Engineer: The target is an ATP-dependent zinc protease from a Candidatus Saccharibacteria bacterium.

Target sequence: MTQYQIIIGRNEELEFVDVAKNIPAKIDTGAYRSSVHCQSIDVVKKNGKDVLVVTLFGHPCAPETQEVTFKKFERVSVTNSFGKKERRYAVMMRVKLGSKIFTTPFTLADRSNTLMPVLIGRTFLQGRFMVDVAKSHLGQKRLDLRTRFGNRLGVKEEDYEK

Starting nanobody, numbered sequentially along the chain: QVQLVESGGGLVQSGDSLRLSCTASGRGVRVTNGGWYRQAPGKRRELVADISAGGSTNYADSVKGRFTISRDNTKDTVYLQMNSLKPEDTAVYYCNADILGNPLTYWGKGTQVTVSS

Folding the sequences together gives this model.
Amino acid sequence: MTQYQIIIGRNEELEFVDVAKNIPAKIDTGAYRSSVHCQSIDVVKKNGKDVLVVTLFGHPCAPETQEVTFKKFERVSVTNSFGKKERRYAVMMRVKLGSKIFTTPFTLADRSNTLMPVLIGRTFLQGRFMVDVAKSHLGQKRLDLRTRFGNRLGVKEEDYEK
Amino acid sequence: QVQLVESGGGLVQSGDSLRLSCTASGRGVRVTNGGWYRQAPGKRRELVADISAGGSTNYADSVKGRFTISRDNTKDTVYLQMNSLKPEDTAVYYCNADILGNPLTYWGKGTQVTVSS
């Protein structure tokens, strides 16, 4: 079995295959789980089974929404920045970053108060990527998310990182 | 990139007909199951009609005999023919669809139907 170690920066653009392209993501080796911004999550019965109706994205830096239904999902516990556990839905999503295409879990979260709509954690990175924190593979137009988002909020990249 | 686009909504009078269309686009997209839902202000989104890959249809009681769901597999399009429209049919109409080989169900952005008395 061959493992590939691709070098990526602290910020990247991610594709959610068949869902959305060019979604900005913060790469965070201090996080265990990945998360993606959604505006709403509803649990609905369909044919006697629970399914998850999710409005993905709608973040200032990824404003176009995509409403999808996940037929498989789970509840997971995550510890927030105050040390308190919260429950989130987690779904499997097919993604592309660089030359790699794979399926990996994402928790669904409200990330409206963060710079990036997507956070990438160790479950995504392990065995696949190494991170060079001095680099960003986003172009200058797309790194101008601070100009579109941060200037309206008066914040800097370092102010988002905890 | 799978997208569903609804069209055919508008403002009509009670008793009129409308035909809604929902077209799926994207590389290699093939619609299997499709459906139409509606949501009036302050209410939950409710099923109006669905159609399976095999052509089986299902309708909400409130629209039976007035609405007909159909599909054109060559265009990856699902239709809702709405006859004898009533003011209570006023809502945003959303389509959804399953795509062959894709575990997600996709939703459109909705099209407004308004029926005045």

Analyst: Every structure and binding effect here is inferred by computation, not observed.

Engineer: Do L to W at position 104 and Y to G at position 106 make the nanobody a weaker binder?

Analyst: Yes, it is predicted to be weaker. In the starting CDR3 loop, L104 rests against target V68 and F70, while Y106 lies against target Q66 and V68 and hydrogen-bonds to the backbone of target D18. The mutant has no reliable placement. Added bulk at 104 or the missing ring at 106 could be responsible.

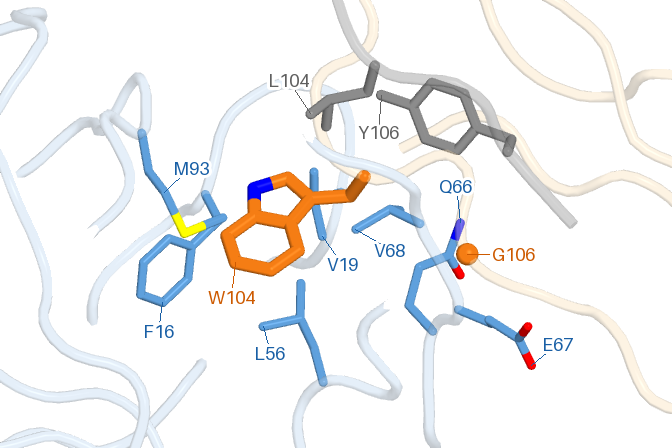
Y to G at 106 and L to W at 104, overlaid on the earlier pose, with old side chains gray, new ones orange and target residues, including V19, Q66 and V68, blue. Dashes in these pictures mark polar contacts in a single prediction; some don't hold up in repeat predictions, and the text doesn't count them.

Engineer: Which way does affinity move with P to E at position 103, L to I at 104 and Y to F at 106?

Analyst: Upward, by prediction, so this becomes the working design. E103 only grazes target T69 and K71, as proline did, and I104 keeps target V68 and F70. F106 gives up the hydrogen bond but sits against target D18, V19 and V68. A ring without a hydroxyl may suit those valines, though no single replacement can take the credit.

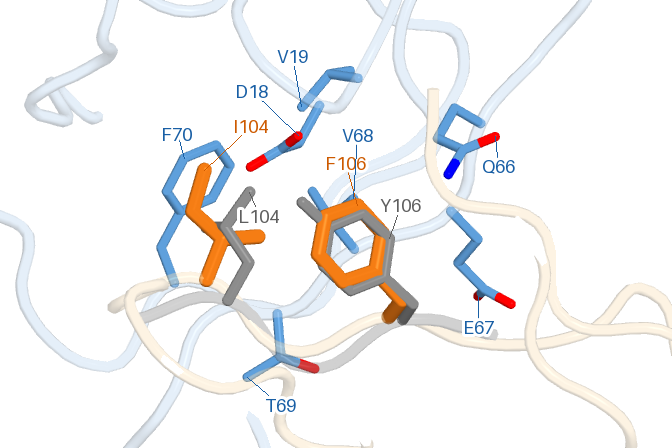
Y to F at 106 and L to I at 104, beside target D18, V19, V68 and F70.

Engineer: Should a mutant with D to F at position 98, G to S at 101 and I to L at 104 bind worse than the working design?

Analyst: No, it should bind about the same, and we leave it aside. Position 98 loses its salt bridge to target K71, S101 brushes target D18 and R94, and L104 holds target F70 but not V68. Binder N102 and F106 gain contact with target D18 and Q66 respectively, perhaps offsetting the losses.

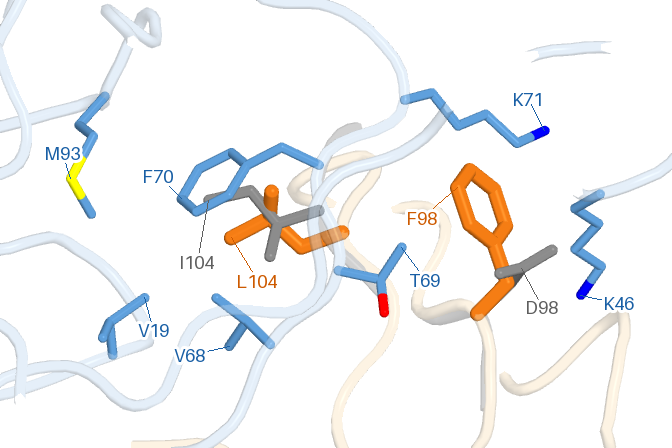
I to L at 104 and D to F at 98, near target V68, F70 and K71.

Engineer: Do G to A at position 34 and G to D at 54 strengthen binding?

Analyst: Yes, the prediction is stronger binding, and both join the working design. Neither position, in CDR1 and CDR2 respectively, touches the target steadily before or after, so contacts don't explain it. Replacing flexible glycines might steady the nanobody itself.

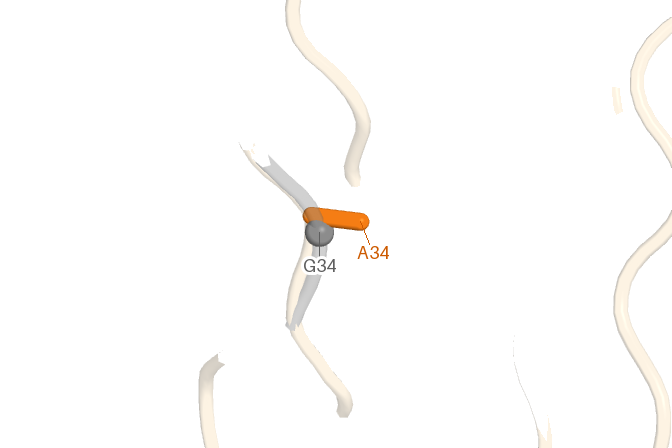
G to A at 34, with no target residue near enough to draw.

Engineer: Stronger or weaker with A to P at position 53, I to L at 104 and F to Y at 106?

Analyst: Much weaker, as modelled. L104 again lets go of target V68. Y106 recovers the hydrogen bond to target D18 but loses V19, while binder T105 gains packing against target T69. Position 53 stays clear of the target, although proline could strain CDR2. The causes can't be separated.

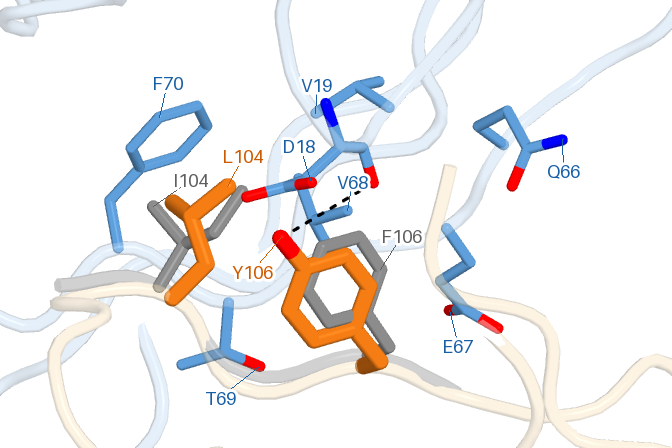
F to Y at 106 and I to L at 104, near target D18, V19, V68 and F70.

Engineer: Does D to G at position 98 weaken binding?

Analyst: No, it is predicted to strengthen it, and the working design takes it on. The salt bridge to target K71 disappears and glycine makes no steady contact, so the contacts offer no explanation. An exposed salt bridge can be worth little, and glycine may let CDR3 settle more comfortably.

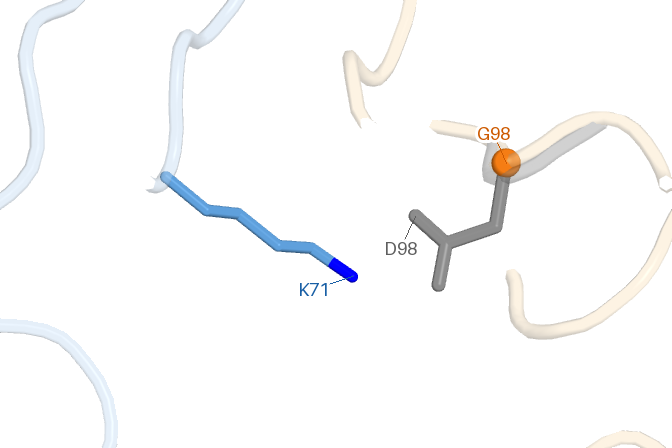
D to G at 98, near target K71.

Engineer: Where does affinity go with E to A at position 103 and T to S at 105?

Analyst: The computed affinity goes down. A103 loses the light touch on target K71. S105 keeps the backbone hydrogen bond to target T69, and binder F106 gains target Q66. The cost may lie in the lost charge, or in serine's weaker preference for an extended backbone.

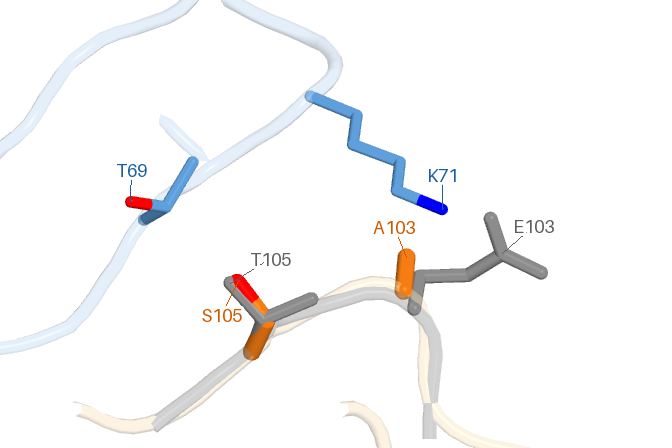
T to S at 105 and E to A at 103, near target T69 and K71.

Engineer: Should we expect worse binding from T to S at position 105 with F to E at 106?

Analyst: Yes, far worse is expected, with no dependable bound pose. Serine at 105 preserves its backbone bond in the previous mutant, so suspicion falls on glutamate. It would put a negative charge where the ring meets target V19, V68 and the acidic D18.

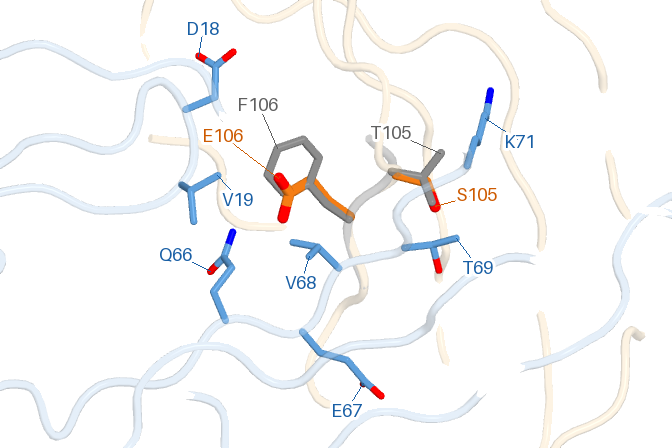
F to E at 106 and T to S at 105, overlaid on the earlier pose near target D18, V19, V68 and T69.

Engineer: Is binding strengthened by T to Y at position 105 and F to R at 106?

Analyst: No, predicted binding is far weaker, and again the placement is uncertain. The backbone bond to target T69 and the ring's packing can no longer be counted on. Arginine might complement target D18, but probably suits the valines poorly. The bulky tyrosine may also contribute.

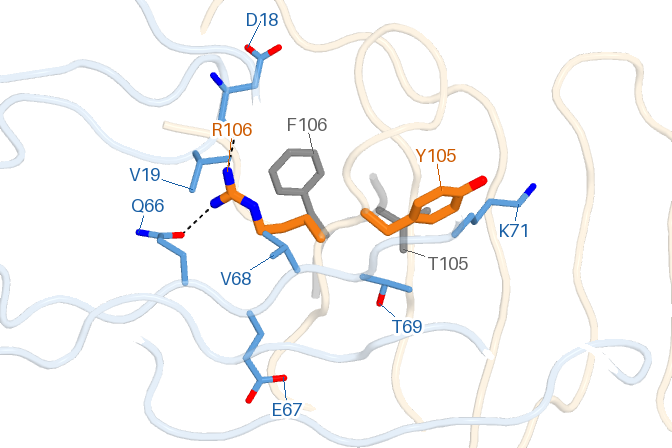
F to R at 106 and T to Y at 105, near target D18, V19, V68 and T69.

Engineer: Which word fits N to L at position 96, E to Q at 103 and F to L at 106: stronger or weaker?

Analyst: Weaker, by a large predicted margin. L96 still skims target K46 but no longer T69, and Q103 skims target K71 and K72. L106 touches target Q66 and V68, losing D18 and V19. Binder N102 gains a hydrogen bond to target V17, and the bond to target Q66 passes from binder V2 to W107. Leucine may be too small to span the ring's patch, but it isn't the only change.

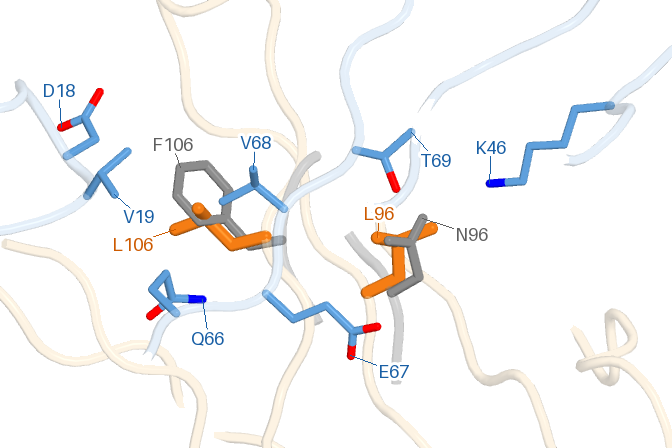
F to L at 106 and N to L at 96, near target D18, V19, K46 and V68.

Engineer: Does T to M at position 105 make a weaker binder?

Analyst: Yes, in the prediction it does. Methionine keeps the backbone bond to target T69 and even adds packing against target K71, so contacts don't account for the drop. Threonine's branched side chain may better support pairing with the target's strand.

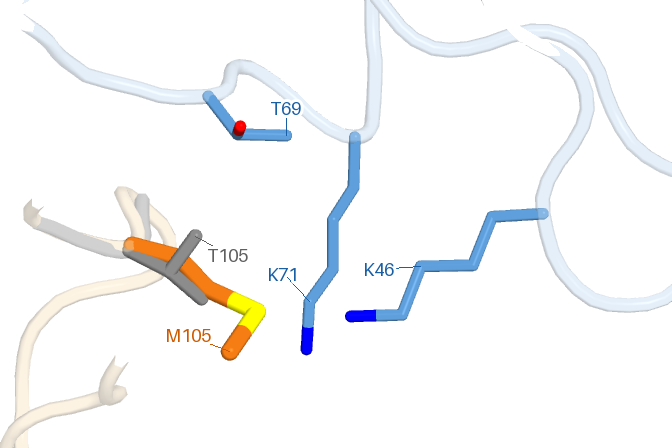
T to M at 105, near target K46, T69 and K71.

Engineer: Which direction does affinity take with I to Y at position 104 and F to V at 106?

Analyst: Steeply downward in the model, with no convincing pose. Tyrosine may crowd the spot isoleucine fills by target V68 and F70, while valine may be too short to reach across target V19 and V68.

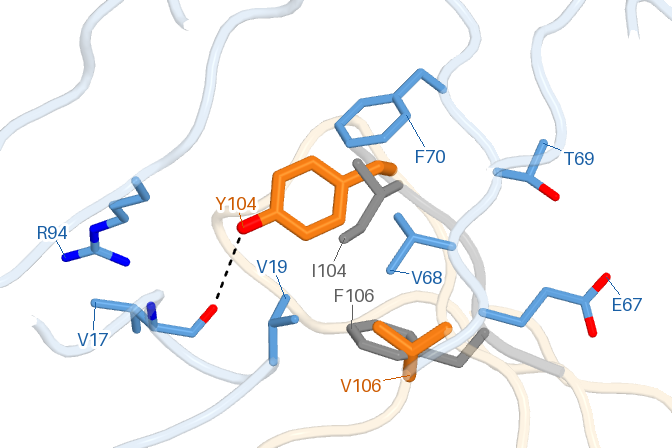
I to Y at 104 and F to V at 106, near target V19, V68 and F70.

Engineer: Should E to Q at position 103, on its own, bind worse than the working design?

Analyst: Yes, worse is the prediction. Both side chains just graze target K71 and are similar in shape. That suggests the negative charge helps through attraction to the lysine, which also fits the alanine mutant.

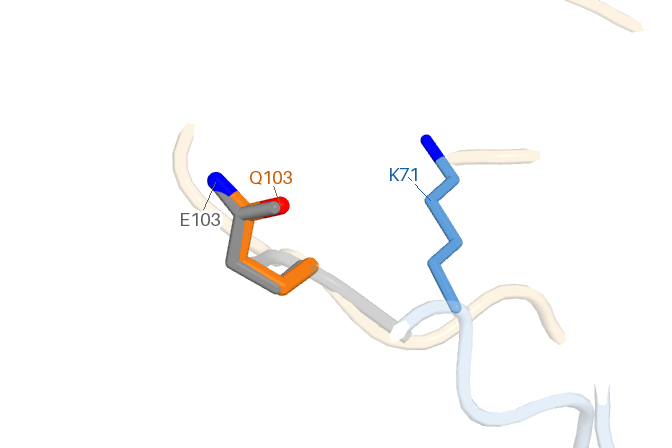
E to Q at 103, near target K71.

Engineer: Does I to T at position 104 strengthen binding?

Analyst: No, computed binding is much weaker. Threonine still touches target V68 but loses F70. Both residues branch near the backbone, so isoleucine's greater reach and hydrophobicity are probably what matter.

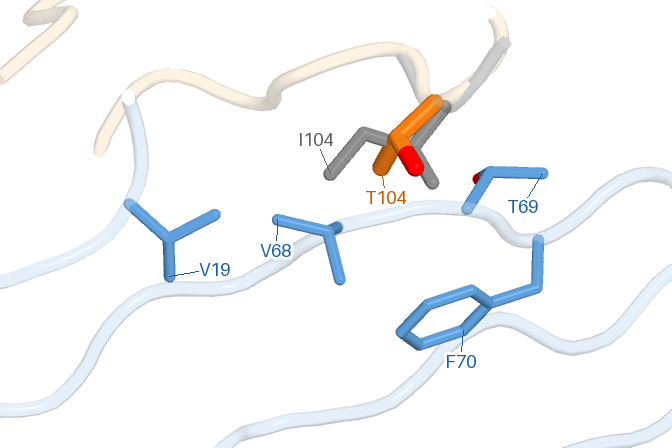
I to T at 104, near target V68 and F70.

Engineer: And F to W at position 106: stronger or weaker?

Analyst: Neither; it is predicted to be about equal, so phenylalanine stays. Tryptophan keeps target D18 and V68 but loses V19. Its broader ring may make up the difference.

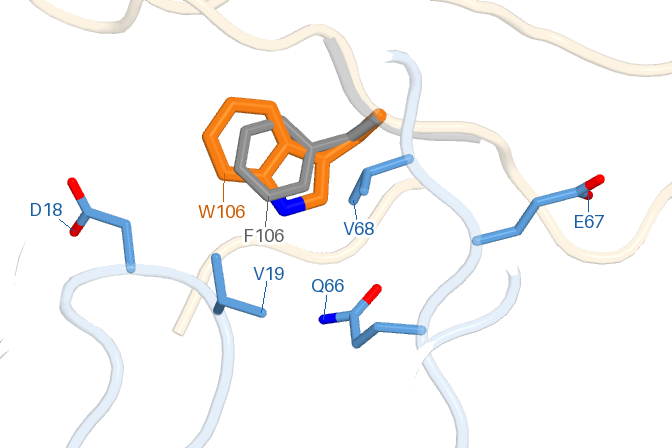
F to W at 106, near target D18, V19 and V68.

Engineer: Which design comes out best overall?

Analyst: The working design, carrying A34, D54, G98, E103, I104 and F106. It is predicted to bind far better than the start, with a confidently modelled interface.

Its sequence: QVQLVESGGGLVQSGDSLRLSCTASGRGVRVTNAGWYRQAPGKRRELVADISADGSTNYADSVKGRFTISRDNTKDTVYLQMNSLKPEDTAVYYCNAGILGNEITFWGKGTQVTVSS

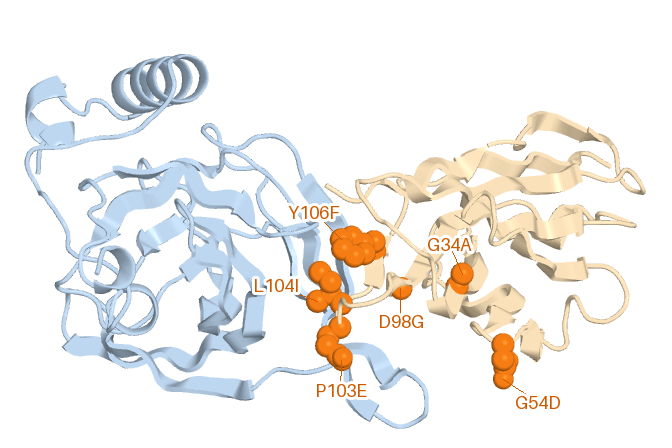
The whole final complex, with the target pale blue, the binder pale orange and side chains that differ from the start as orange spheres.

Engineer: What does this target want from a binder?

Analyst: The predictions favor pairing with its strand, through backbone bonds from binder T105 to target T69 and binder W107 to target E67. The framework supplies much of the rest: Q1 against target V19, V2 bonding to target D18 and Q66, R45 forming a salt bridge with target E67, and K109 bonding to target T65. These residues, like W107 and the N102 that bonds to target D18, are never varied, so their importance is inferred from contacts.

In CDR3, the predictions favor a medium hydrophobic side chain at 104, covering target V68 and F70, and phenylalanine or tryptophan at 106, against target D18 and V68. They also prefer threonine at 105, a negative charge at 103 and glycine over aspartate at 98. Away from the interface, A34 and D54 help as a pair. They argue against threonine at 104, methionine at 105 and, though only seen alongside other replacements, large rings at 104 and small or charged residues at 106.